# Tuning an antibody Fv against a Ciona fatty acid-binding protein

Our target was the brain-like fatty acid-binding protein from Ciona, or possibly one domain of it.

Target sequence: MAAALNGVWKIKTSENFDEYMKALGVNFALRKLGNLAKPVLTIKIEGNEVFLKSVSTARNIETKCTIGVEWDEATPDGRKCKSIMTWDGSKLVQVQKWDGKQTTVTRYLKDGNLEMDLEIDDIKAHRVYEKSE

Starting antibody: VH: DVQLQESGPSLVKPSQTLSLTCSVTGDSSSVGGLSWIRKFPGNRLEYMGYVNDYDVTQYNPSLKSRISITRDTSKNQYYLDLNSVTTEDTATYYCANDKYDYWGQGTLVTVSA VL: DIVLTQSPATLSVTPGNSVSLSCRASQSVVFLLHWYQQKSHESPRLLIKYATTRVSGIPSRFRGRGRGTRFRLSINSVETEDFGMYFCQQGFQLPFTFGGGTKLEIK

Predicted complex (target, then binder):
């Protein structure tokens, strides 16, 4: 189940991502950059160790964490979060908390694609990545 | 179209709080979020921070300990509070929308004993 | 902080001639670089957003170019209304810094 998420994934579709970024507090110019970006996501999960790498012409972002272990995460948009990565069945769930706020990013497989649900309060965005190569 | 206008005191004493209001008239839905920018003597511009439609704020790190930006949607107003001012805070203060295509006229605030 | 260095500090020009203003960033801002005009006793006016996109209502004699760390604002056939200060601003990394400005003045 963990191995199924492993791979190199490229963005295919994105729905409501601008509104999600706005709810995070990302300014207009950075949201423009984020909406135009076509990231390639590398996922490597080995046991309880998770490595996520997102590469685009705008930014390269790496995350390394251990399932169930809270870590300090500095996001590219300038948030300093307390973050935790957990399993909910076959879904990889990331919770970021900062300044009394919380967002949840859930990654899972559906029909051979990597699905990503992003939510904060009642704002929901959905992104789909397809297997690269 | 939208119009922005700054208001507040033109003179503030050192150690006090500088409080300004940005009033929005016209199509307030086009604002999206509101930034405060100031221009010092000598033509240096400084981004101060913003607040958006979700009441999320983002501040210049150099000001974070003493700045607060808030809004009141029922009045179409945005507020800047800058605590513990010194003469170095003397500047013309502007508000601008999130796309920076609408700016207020600016208000000069002098910090002097 | 990303430092934006504008040059020259002052540019004297006879109306009808063309000019080019420079803005250099201390690190890449991709294309998140904006140009403003500010005349005496006025607020800043956004001319060019995202390095190259002219804002609606801005005359076509204004052109922006560049990407990464080096940007230019060109004004073809300067008109008397164009004299004033020009500032660049980056929107890539907080704080969203401005350049020191270029004064465009009549020769």
């Amino acid at each position: 189940m963990a191995a199924a998420l492993n791979g190199v994934w490229k963005i295919k579709t994105s729905e409501n991502f601008d509104e999600y970024m706005k709810a995070l507090g990302v300014n207009f110019a950075l949201r423009k950059l984020g909406n135009l970006a076509k990231p390639v996501l590398t996922i490597k999960i080995e046991g309880n160790e998770v490595f996520l790498k997102s590469v685009s012409t705008a930014r390269n972002i790496e995350t390394k964490c251990t399932i169930g272990v809270e870590w300090d995460e500095a996001t590219p948009d300038g948030r300093k979060c307390k973050s935790i990565m957990t399993w909910d069945g076959s879904k990889l769930v990331q919770v970021q908390k900062w300044d009394g706020k919380q967002t949840t990013v859930t990654r899972y497989l559906k029909d051979g694609n990597l699905e990503m649900d992003l939510e904060i309060d009642d704002i929901k965005a959905h992104r789909v990545y397809e297997k690269s190569e | 179209d939208v119009q922005l206008q700054e208001s507040g005191p033109s003179l503030v004493k050192p150690s006090q709080t500088l409080s300004l209001t940005c009033s929005v008239t016209g199509d307030s839905s086009s604002v999206g979020g509101l930034s405060w920018i100031r221009k010092f003597p000598g033509n240096r511009l400084e981004y101060m921070g913003y607040v958006n439609d979700y009441d999320v704020t983002q501040y210049n790190p150099s000001l974070k300990s003493r700045i607060s930006i808030t809004r009141d949607t029922s009045k179409n107003q945005y507020y800047l509070d800058l605590n513990s001012v010194t003469t170095e805070d003397t500047a013309t203060y502007y508000c601008a929308n999130d796309k920076y295509d609408y700016w207020g006229q600016g208000t000069l605030v002098t910090v002097s004993a | 902080d990303i430092v934006l260095t504008q040059s020259p500090a002052t540019l004297s020009v006879t109306p009808g001639n063309s000019v080019s203003l420079s803005c250099r960033a201390s690190q890449s801002v991709v294309f998140l670089l904006h140009w403003y005009q500010q005349k005496s006793h006025e607020s800043p006016r956004l001319l060019i957003k995202y390095a190259t996109t002219r804002v609606s209502g801005i005359p076509s004699r204004f052109r922006g170019r560049g990407r990464g760390t080096r940007f230019r604002l060109s004004i073809n056939s300067v008109e008397t209304e164009d004299f004033g200060m020009y500032f660049c601003q980056q929107g890539f990394q907080l704080p969203f810094t401005f350049g020191g400005g270029t004064k465009l003045e009549i020769k």

The site centred on two helical stretches of the target, Glu19 to Leu24 and Phe28 to Leu36, and the loop between them. Another loop supplied Arg59, and a strand Ile123. I'll number each chain sequentially, label antibody residues VH or VL, and call the best design so far the template. All structures and outcomes here were computed, and none was checked at the bench.

## 1. VH Y54E

We began in CDR-H2, where VH Tyr54 hydrogen-bonded to the target's Glu19 and lay against Lys22, Ala23 and Ile123. With glutamate there, the predicted effect was strongly negative. The mutant could not be placed reliably. Losing the ring probably cost packing, and an acid beside Glu19 may have added repulsion.

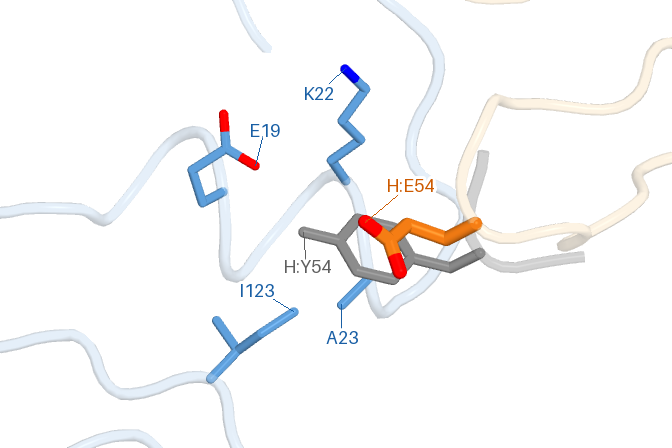
VH Y54E, old side chain gray and new one orange, with target Glu19, Lys22, Ala23 and Ile123 in blue. In every panel, a dashed line is a polar contact in that particular model; some don't hold up in repeat predictions, and the text doesn't count them.

## 2. VL F92E

Over in CDR-L3, VL Phe92 leaned on the target's Leu33 and Arg59, its backbone hydrogen-bonding to the arginine. Glutamate had a sharply negative predicted effect and left the binding position uncertain. You might have expected a salt bridge, but the ring's nonpolar surface apparently mattered more.

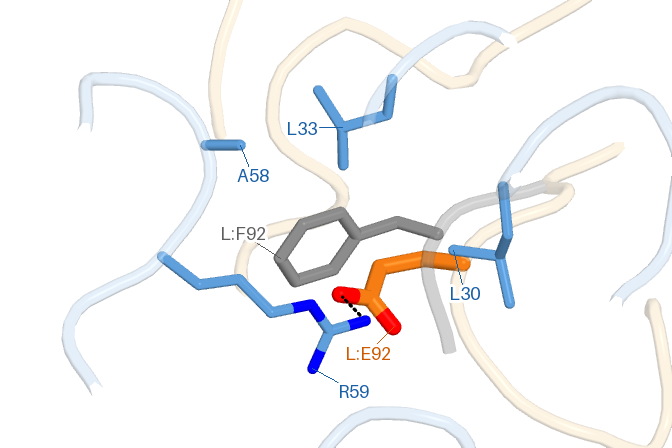
VL F92E with target Leu30, Leu33, Ala58 and Arg59.

## 3. VH Q58H

VH Gln58, in CDR-H2, only grazed the target's Gly25 and Asp77. For histidine, the prediction came out heavily negative, with no dependable arrangement of the complex. Such faint contacts did not explain it, though a stiff ring may have fitted poorly.

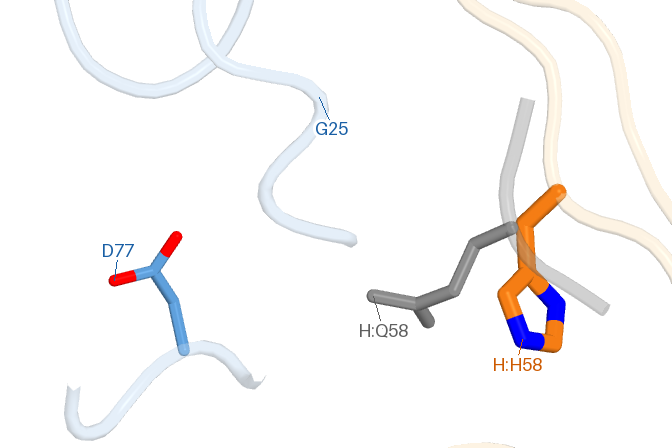
VH Q58H with target Gly25 and Asp77.

## 4. VH Y50K

Also in CDR-H2, VH Tyr50 brushed the target loop at Gly25, Val26 and Asn27. The predicted effect of lysine was very negative, and the docking became doubtful. Perhaps the ring shaped the antibody's surface, or a charge was unwelcome against this uncharged loop.

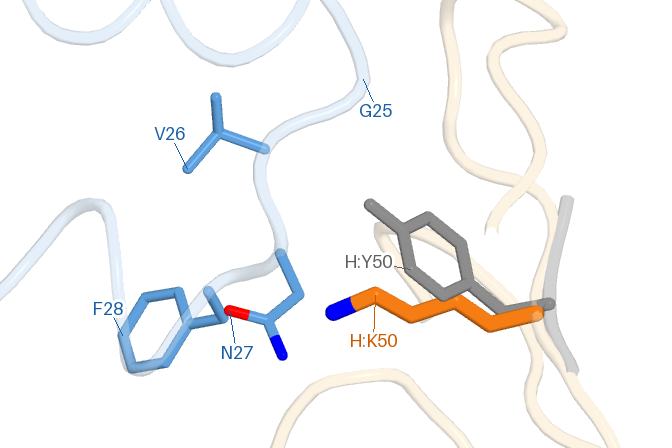
VH Y50K laid onto the template's pose, with target Gly25, Val26, Asn27 and Phe28.

## 5. VH Y54A

Next came alanine at VH Tyr54, the residue spanning the target's Glu19, Lys22, Ala23 and Ile123. This swap was strongly negative in the prediction, and no trustworthy complex emerged. Since alanine brought no charge, the loss of tyrosine's ring and hydroxyl could account for both results here.

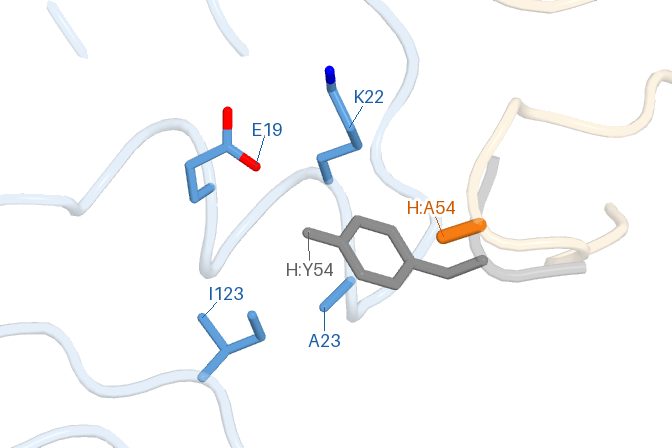
VH Y54A with target Glu19, Lys22, Ala23 and Ile123.

## 6. VH D98N

In CDR-H3, VH Asp98 rested against the target's Phe28. Asparagine, similar in shape but neutral, gave a negative predicted effect, milder than those before. Its placement was also unsure. The Phe28 contact offered no clear explanation; the charge may have helped organize the antibody loop.

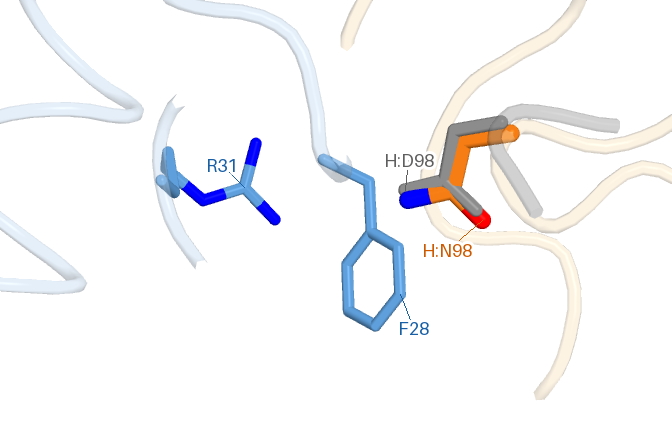
VH D98N with target Phe28 and Arg31.

## 7. VH N52S

VH Asn52 reached from CDR-H2 to hydrogen-bond with the backbone of the target's Lys22. Shortening it to serine produced a large negative predicted effect and an unresolved binding mode. Serine can hydrogen-bond too, but probably fell short of that backbone.

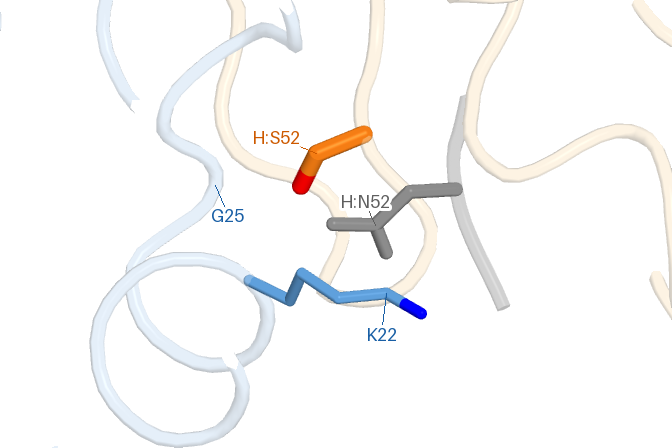
VH N52S with target Lys22 and Gly25.

## 8. VL F96L

Back in CDR-L3, VL Phe96 pressed against the target's Asn27. With leucine, the predicted effect was positive, and this mutant became the template. Leucine only skimmed Asn27, while VL Val30 gained contact with the target's Leu33 and VL Tyr50 lost its contact with Phe28. The smaller side chain may have let the antibody settle differently.

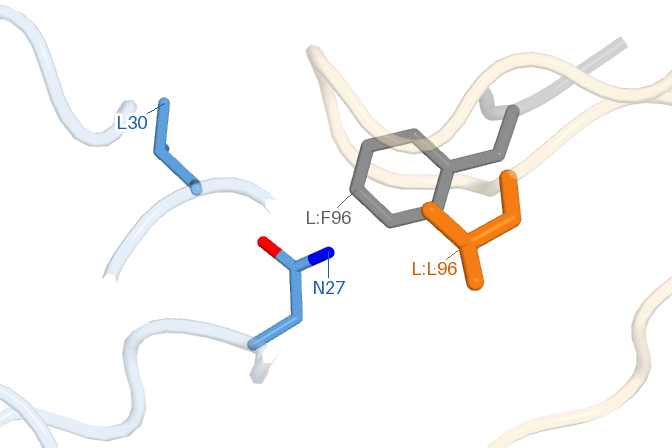
VL F96L with target Asn27 and Leu30.

## 9. VL L32Y

VL Leu32, in CDR-L1, nestled against the target's Ala29, Leu30 and Leu33. Tyrosine's predicted effect was severely negative, and the mutant found no convincing position. A larger ring with a polar tip likely suited this snug, greasy patch poorly.

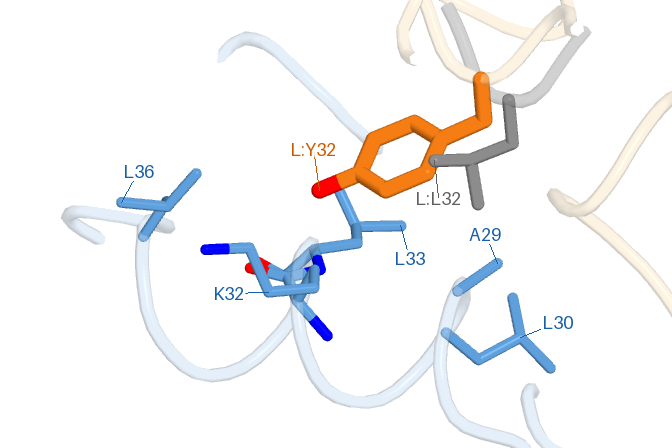
VL L32Y with target Ala29, Leu30, Lys32, Leu33 and Leu36.

## 10. VL L32R

What about arginine for VL Leu32, against the same three nonpolar target residues? The prediction was again strongly negative, with the complex poorly defined. Arginine was presumably too long, and it put a charge on a hydrophobic surface close to the target's Lys32.

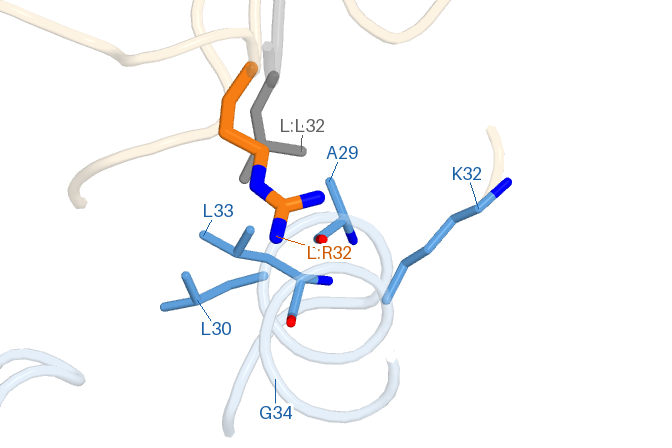
VL L32R laid onto the template's pose, with target Ala29, Leu30, Lys32, Leu33 and Gly34.

## 11. VH Q58K

In the current template, VH Gln58 made glancing contact with the target's Leu24 and Gly25. Lysine had a positive predicted effect and joined VL F96L in the template. It lay more fully against Gly25. A long, flexible chain may have followed the loop where histidine's ring could not.

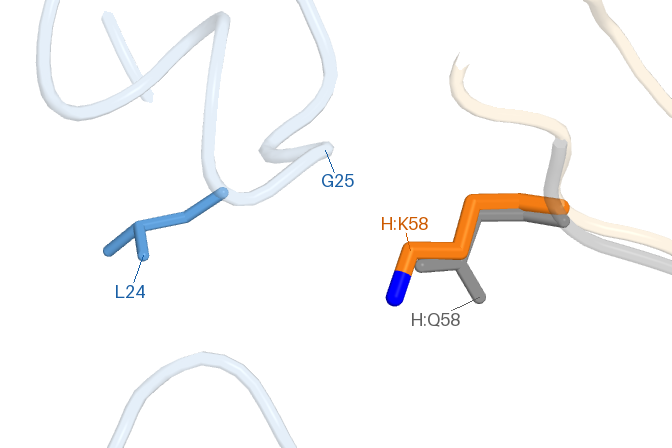
VH Q58K with target Leu24 and Gly25.

## 12. VL F92Y

By now VL Phe92 touched the target's Leu30 as well as Leu33 and Arg59. For tyrosine, the predicted effect was essentially neutral, so the template kept phenylalanine. Tyrosine held on to Leu33 and Arg59 and hydrogen-bonded to the arginine, but lost Leu30. Those changes may have cancelled out.

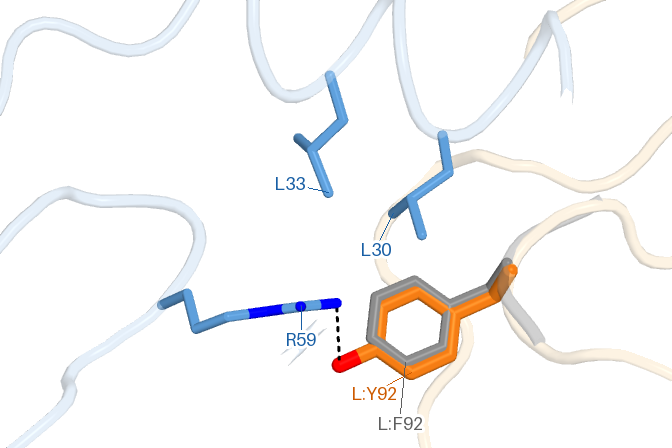
VL F92Y with target Leu30, Leu33 and Arg59.

## 13. VL F92Q

Glutamine then replaced VL Phe92 against the target's Leu30, Leu33 and Arg59. Here the predicted effect was markedly negative. Glutamine hydrogen-bonded to Arg59 but gave up the ring's packing, and VL Val30 lost touch with Leu33. Together with glutamate and tyrosine, this suggested that the ring counted for more than a polar bond.

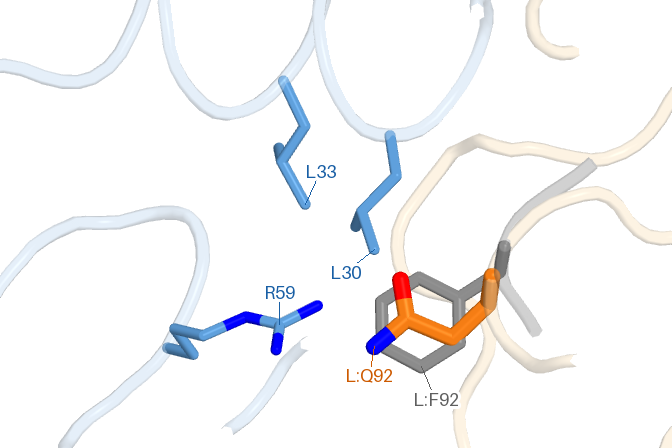
VL F92Q with target Leu30, Leu33 and Arg59.

## 14. VL L32F

Phenylalanine offered a wholly nonpolar replacement for VL Leu32, still facing the target's Ala29, Leu30 and Leu33. A strongly negative predicted effect followed, and the docking was unreliable. Polarity alone therefore could not explain this position. All three replacements were larger than leucine, which pointed to limited room.

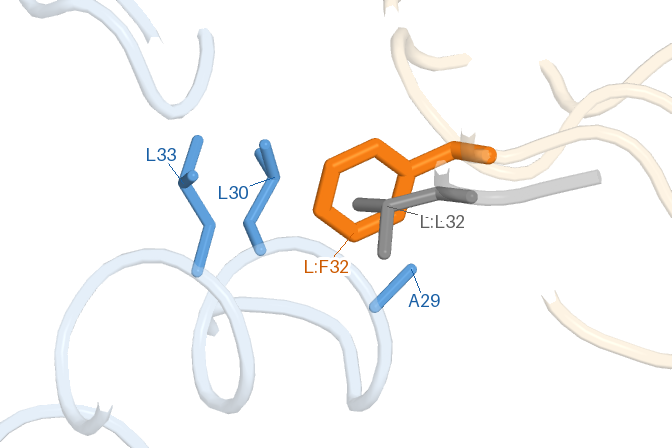
VL L32F with target Ala29, Leu30 and Leu33.

## 15. VL G91L

VL Gly91, in CDR-L3, hydrogen-bonded through its backbone to the target's Asn27. Adding a leucine side chain was positive in the prediction, and the swap entered the template. The backbone bond survived, and leucine now sat against the target's Ala29, probably filling space that glycine had left empty.

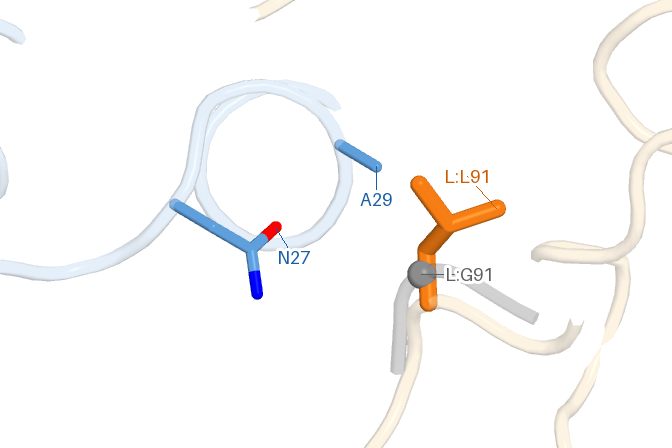
VL G91L with target Asn27 and Ala29.

## What the predictions favored

The best design carried VH Q58K and VL G91L/F96L. It was predicted to be far better than the start, with a confidently modelled interface.

Final antibody: VH: DVQLQESGPSLVKPSQTLSLTCSVTGDSSSVGGLSWIRKFPGNRLEYMGYVNDYDVTKYNPSLKSRISITRDTSKNQYYLDLNSVTTEDTATYYCANDKYDYWGQGTLVTVSA VL: DIVLTQSPATLSVTPGNSVSLSCRASQSVVFLLHWYQQKSHESPRLLIKYATTRVSGIPSRFRGRGRGTRFRLSINSVETEDFGMYFCQQLFQLPLTFGGGTKLEIK

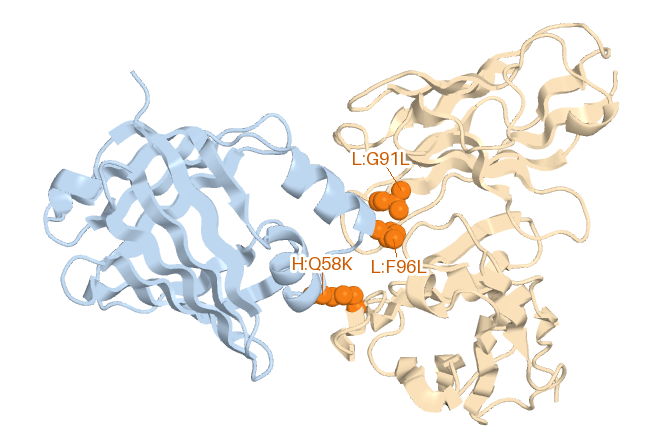
The final complex, target pale blue and antibody pale orange, with the changed side chains as orange spheres.

So what did this target want? Along its first helix, the predictions favored tyrosine at VH 54 and asparagine's reach at VH 52. At the loop, they favored lysine at VH 58 and tyrosine at VH 50, which finally hydrogen-bonded to the backbone of the target's Gly25 and Asn27. Beside the target's Phe28, aspartate was preferred to asparagine at VH 98.

Around the target's Asn27, Ala29, Leu30 and Leu33, they favored well-fitted nonpolar side chains: leucine at VL 32, 91 and 96, and an aromatic ring at VL 92. They argued against enlarging VL Leu32, putting histidine at VH 58, or trading the rings at VH 50, VH 54 and VL 92 for the small, polar or charged residues tried there.